Researcher: The binder covers an acidic helix, the loop before it and parts of neighbouring helices on a barstar (barnase inhibitor) domain-containing protein from Patulibacter.

The target is: METLVIDLDGVRDRGALMRAFARDLPAPEYFGANWDALADVLRDLSWRPADGYRIEIRGAGPLTVADPRTWEILREILDEARAFWSAHDVAFDVAIG

The starting 74-residue minibinder is: GLSRAERLEATKVKFMFKINAVTDEVEANGGGFHLFDELIAEMRREIEDPALREELIAAAERFSSRLEKRLAQQ

This is the structural model for those sequences.
Amino acid sequence: METLVIDLDGVRDRGALMRAFARDLPAPEYFGANWDALADVLRDLSWRPADGYRIEIRGAGPLTVADPRTWEILREILDEARAFWSAHDVAFDVAIG
Amino acid sequence: GLSRAERLEATKVKFMFKINAVTDEVEANGGGFHLFDELIAEMRREIEDPALREELIAAAERFSSRLEKRLAQQ
Repeated sequence: METLVIDLDGVRDRGALMRAFARDLPAPEYFGANWDALADVLRDLSWRPADGYRIEIRGAGPLTVADPRTWEILREILDEARAFWSAHDVAFDVAIG
Repeated sequence: GLSRAERLEATKVKFMFKINAVTDEVEANGGGFHLFDELIAEMRREIEDPALREELIAAAERFSSRLEKRLAQQ
């Protein structure tokens, strides 16, 4: 089990959200700050191989208020990643704190 | 010179940057998906290693398909 902590302190929009993910995964150097890049790296994680993943999202409250659309898209991408890993018999748990 | 692994990694980095750049452009314009086709054609011409070539083409296709679906829902 590998825990990836994503700290959303101060994050209020898409740009800040992408910067937080790039910092905290960490993302590969070629990571683009677009939704498709985020979806793809969450399905890869080859630089952090594990038999299961736990994604801890911390400090999301302000984003959910300031930019609920961006929050909704992130949740959809995380759900898609969980479905992908489940189909490969790998746990992918998301904890929102 | 560079090892085979180092050359393959450099090629992957180069084309992943290009895939992301095309994705950003198509999203910003709300279209222009032929740019993915042009990039895929470039990959077929320039990438010697068949496994890496197939991997990167598949990535471009995933990015294109996901973006197309998302734009169609908006």

How do they meet?

Modeller: Every structure and outcome here is computed, not measured. The binder's first helix follows the target's loop from E29 to N34, while its third lies against the helix carrying D36 and D40.

Researcher: What does the first trial, E27->D/F63->V, do to the binder?

Modeller: It underperforms the start in silico. In the first helix, the shorter D27 loses the salt bridge to target R14. In the third, F63 covers target D36, A37 and D40, whereas valine reaches only D36. Either loss could matter.

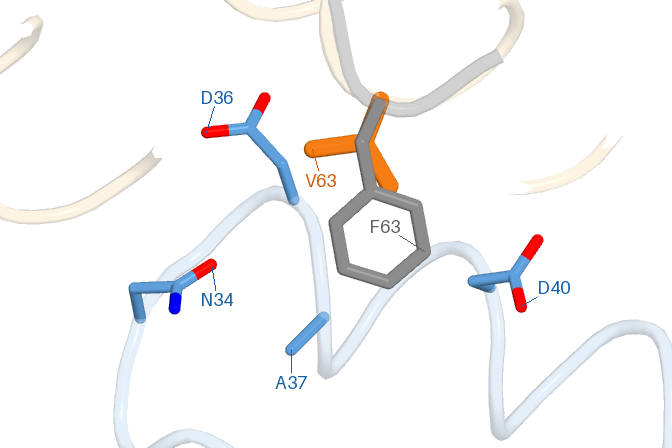
F63->V near target D36, A37 and D40, with the old side chain gray, the new one orange and target residues blue. Throughout, dashed lines are the polar contacts of just the one model drawn; the text follows the consensus of the predictions, so the two can differ.

Researcher: And N20->F/R66->Y?

Modeller: By the model, that is far less likely to bind. Binder N20 hydrogen-bonds to target N34 and the Y30 backbone, which phenylalanine's side chain cannot do. Tyrosine lacks the charge that pairs R66 with target E80. The variant has no reliable placement, so these explanations are inferences.

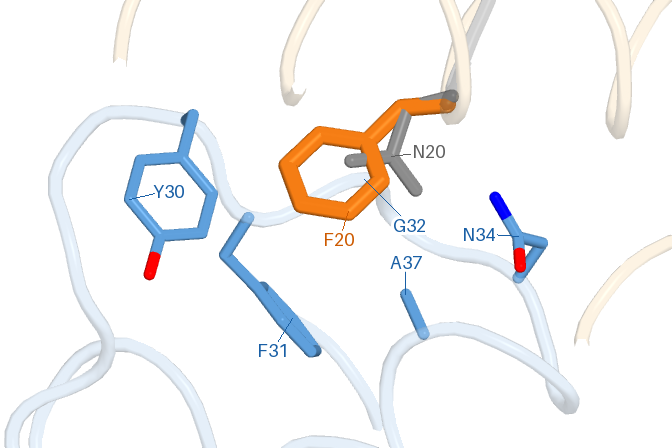
N20->F laid onto the earlier pose, near target Y30, G32 and N34.

Researcher: What about L67->R?

Modeller: It underperforms badly in silico, and its position on the target is uncertain. Binder L67 has a backbone hydrogen bond with target D36, which arginine could also make, so the contacts don't explain this. Perhaps leucine supports the binder's fold.

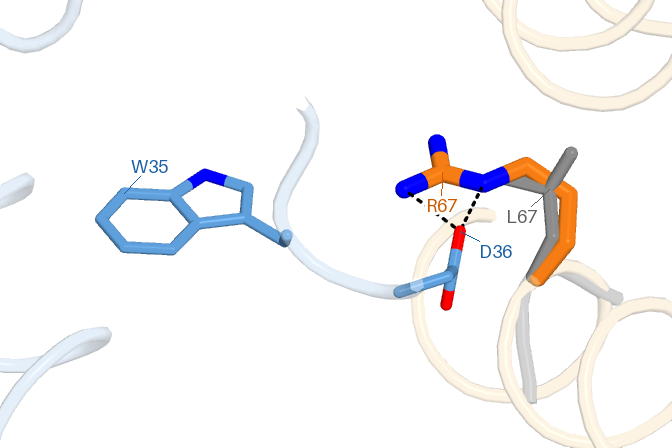
L67->R beside target W35 and D36.

Researcher: How does F17->L/D24->G fare?

Modeller: Much worse in silico, with no dependable docking. Binder F17 rests against target E29 and Y30, and D24 hydrogen-bonds to target N34. Leucine offers less surface, while glycine removes the bonding side chain and may loosen the helix.

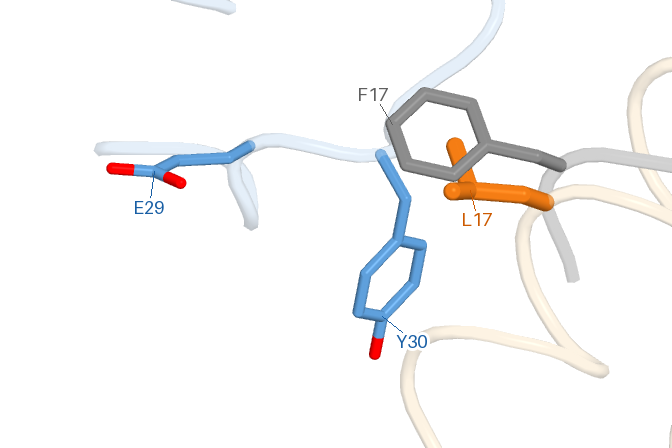
F17->L beside target E29 and Y30.

Researcher: And D24->N alone?

Modeller: It outperforms the start in silico and becomes the current lead. Asparagine keeps the hydrogen bond to target N34, and binder N20 gains one to the target's G32 backbone. Shedding a negative charge near an acidic surface may help.

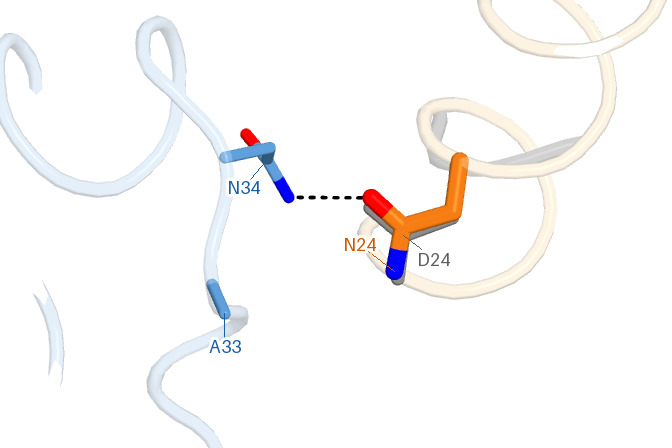
D24->N beside target A33 and N34.

Researcher: What does T23->F/R66->Y do to that design?

Modeller: The model makes it far less likely to bind and cannot place it securely. Binder T23 sits against target D36, where a ring may be too bulky. Tyrosine also forfeits the salt bridges R66 now makes with target D36 and E80.

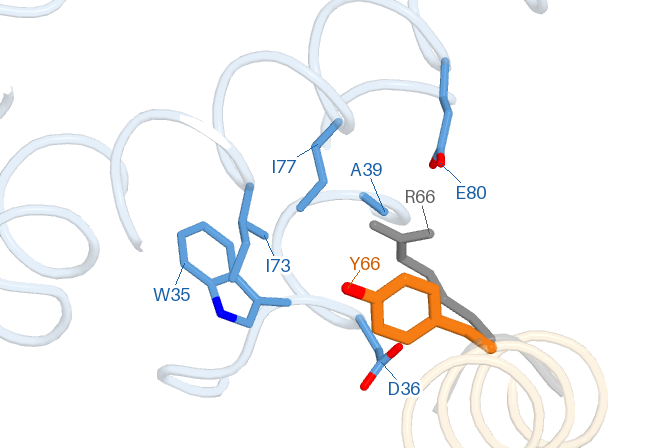
R66->Y laid onto the earlier pose, near target D36, A39, I77 and E80.

Researcher: How about F63->A/R66->K?

Modeller: In silico it falls far below the current lead, without a settled binding position. Alanine strips away the ring covering target D36, A37 and D40. Lysine keeps the charge but lacks arginine's broad hydrogen-bonding tip. Their effects cannot be separated.

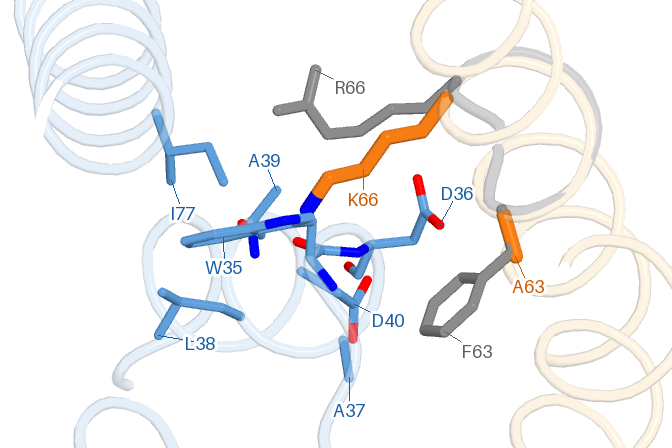
F63->A/R66->K laid onto the earlier pose, near target D36, A37, A39 and D40.

Researcher: What happens with F17->R/N24->D?

Modeller: This is more likely to bind, by the model, and becomes the current lead. Binder R17 still lies against target Y30 and turns the contact with E29 into a salt bridge. Binder K12 also meets Y30. D24 keeps the bond to target N34, though N20 loses its bond to G32. Since position 24 reverts, only F17->R distinguishes this design from the start, so that gain belongs to arginine, probably through its complementary charge.

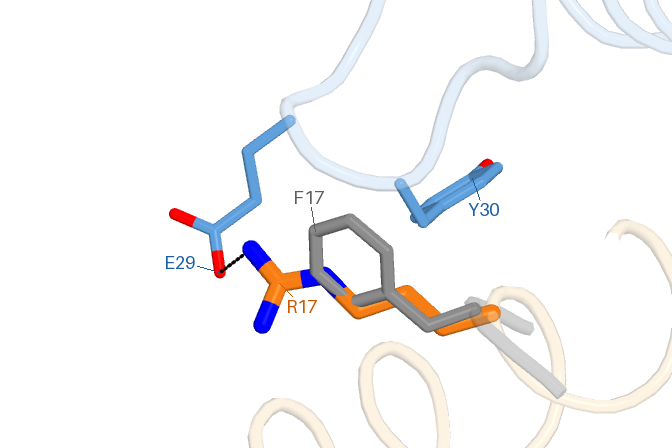
F17->R beside target E29 and Y30.

Researcher: And R62->L/R70->M?

Modeller: That underperforms heavily in silico, leaving the arrangement unresolved. Binder R62 pairs with target D40, despite the nearby positive R43, and R70 pairs with D36 while leaning on W35. Neutral replacements cannot make either salt bridge.

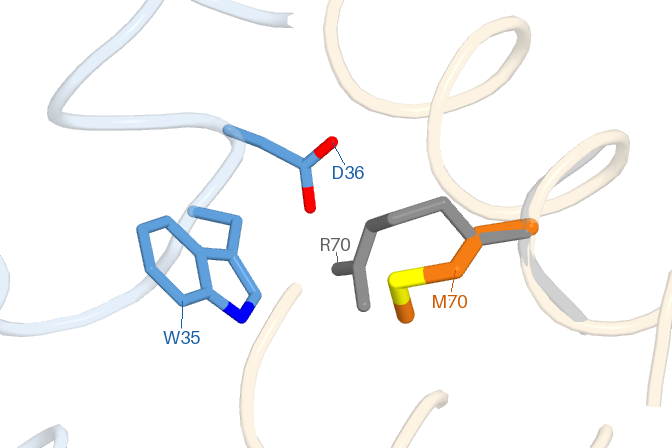
R70->M laid onto the earlier pose, near target W35 and D36.

Researcher: What comes of E27->V/R62->F?

Modeller: A design far less likely to bind, by the model, with no trustworthy fit. Hydrophobic side chains replace the binder's partners for target R14 and D40, plausibly leaving those charges unsatisfied.

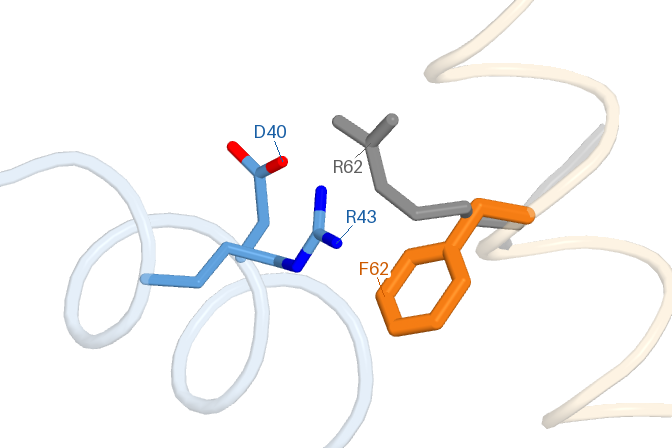
R62->F laid onto the earlier pose, near target D40 and R43.

Researcher: Where does M16->I/R66->M land?

Modeller: Far behind the current lead in silico. Binder I16 still touches target Y30, but K12 and R17 lose it, and V13 loses E29. In this lead R66 lies against target D36 and A39 without a steady salt bridge, and methionine keeps only D36. Both helices give up contact, so either substitution could be responsible.

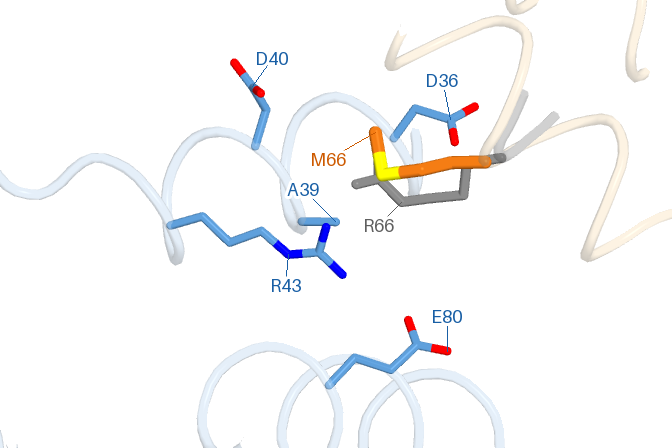
R66->M near target D36, A39 and E80.

Researcher: And R66->Q/R70->Y?

Modeller: The model finds it much less likely to bind and offers no credible docking. Both positive charges near target D36 disappear. Tyrosine might still lean on target W35, but it cannot replace R70's salt bridge.

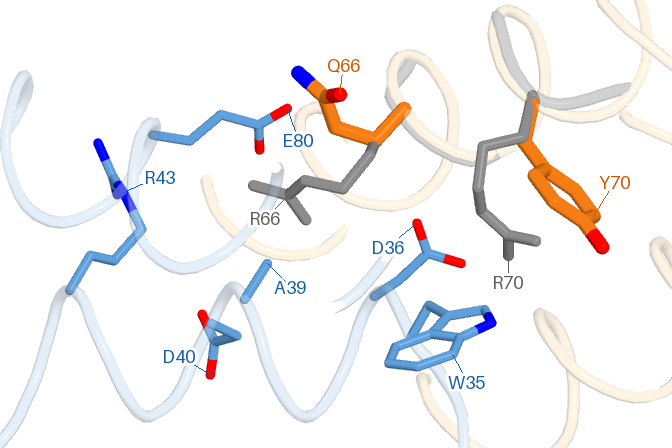
R66->Q/R70->Y laid onto the earlier pose, near target W35, D36 and A39.

Researcher: What does F63->Y do?

Modeller: It sharply underperforms in silico. The ring still covers target D36, A37 and D40, and binder R62 merely stops resting against target R43. That hardly explains so large a drop. The added hydroxyl may be difficult to accommodate.

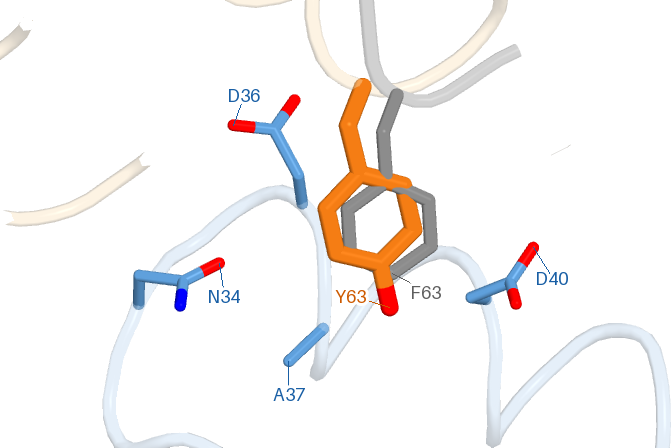
F63->Y beside target D36, A37 and D40.

Researcher: How does T23->G/E27->W compare?

Modeller: It is far less likely to bind, by the model, and its placement is unclear. Glycine removes the side chain touching target D36, and tryptophan cannot form E27's salt bridge with target R14.

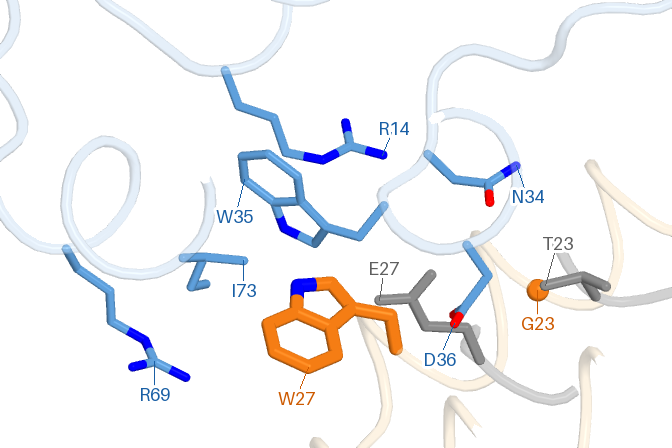
T23->G/E27->W near target R14, N34, W35 and D36.

Researcher: What about V26->I/Q73->R?

Modeller: It outperforms the current lead in silico and takes its place. Binder position 26, in the first helix, has no lasting target contact before or after. Q73, at the end of the third, has none either, but arginine there forms a salt bridge with target E76. That is a plausible cause, though neither substitution is tested alone.

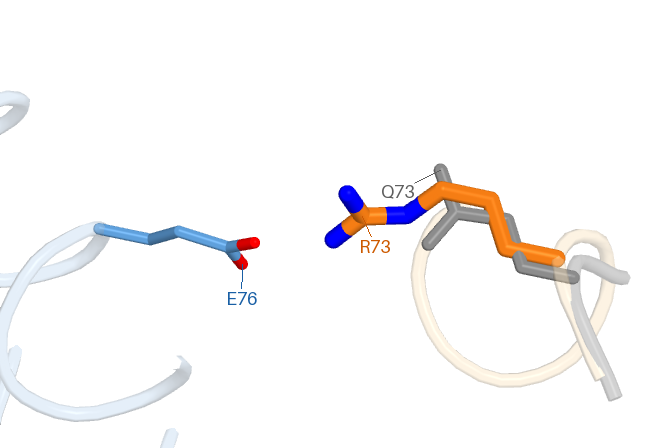
Q73->R beside target E76.

Researcher: And F63->W?

Modeller: By the model, binding becomes far less likely. Tryptophan keeps the contacts with target D36, A37 and D40 and adds a hydrogen bond to D40, while binder N20 regains its bond to G32. The contacts don't explain the result. With tyrosine also faring poorly, I infer a preference for phenylalanine's size and nonpolar ring.

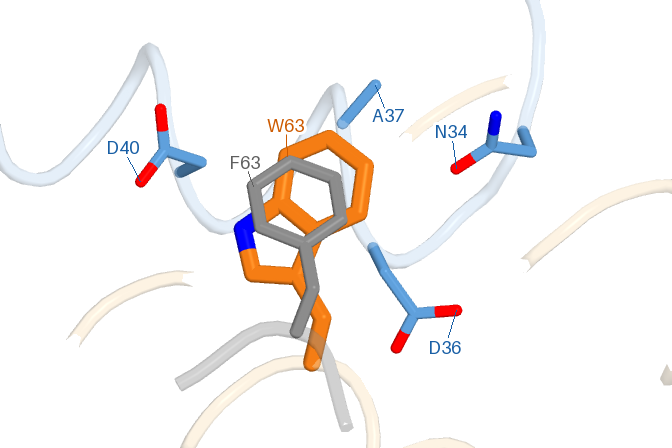
F63->W beside target D36, A37 and D40.

Researcher: Which design is best overall?

Modeller: The one carrying F17->R/V26->I/Q73->R. It far outperforms the start in silico, and its interface is predicted with confidence.

Its sequence is: GLSRAERLEATKVKFMRKINAVTDEIEANGGGFHLFDELIAEMRREIEDPALREELIAAAERFSSRLEKRLARQ

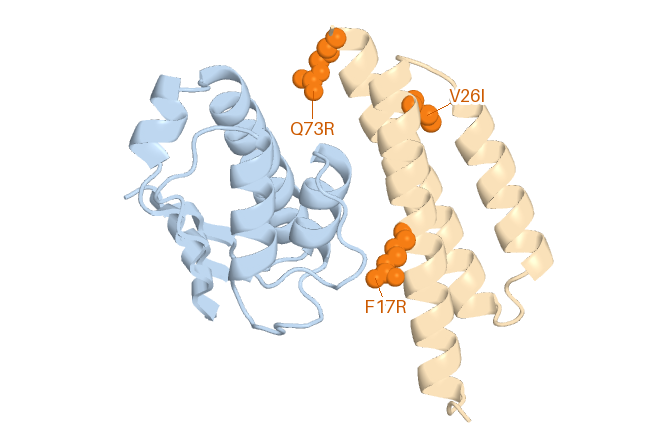
The final complex, with the target pale blue, the binder pale orange and side chains that differ from the start as orange spheres.

Researcher: So what does this target want from a binder?

Modeller: The predictions favor positive side chains facing its acids: binder R17 at target E29, R62 at D40, R66 at D36 and E80, R70 at D36, and R73 at E76. Binder E27 supplies the opposite charge for target R14. Along the loop, they favor K12, V13 and M16 around target Y30, with hydrogen bonders N20 and aspartate or asparagine at 24 facing N34. Small T23 sits against target D36, and F63 covers D36, A37 and D40.

They argue against tyrosine or tryptophan at 63 and arginine at 67, so neither extra contacts nor extra positive charge guarantees a gain. They also disfavor shrinking F63, shortening or neutralizing E27, replacing R62, R66 or R70, and putting bulky rings or glycine along the loop contacts at 20, 23 and 24, though that evidence comes from paired substitutions.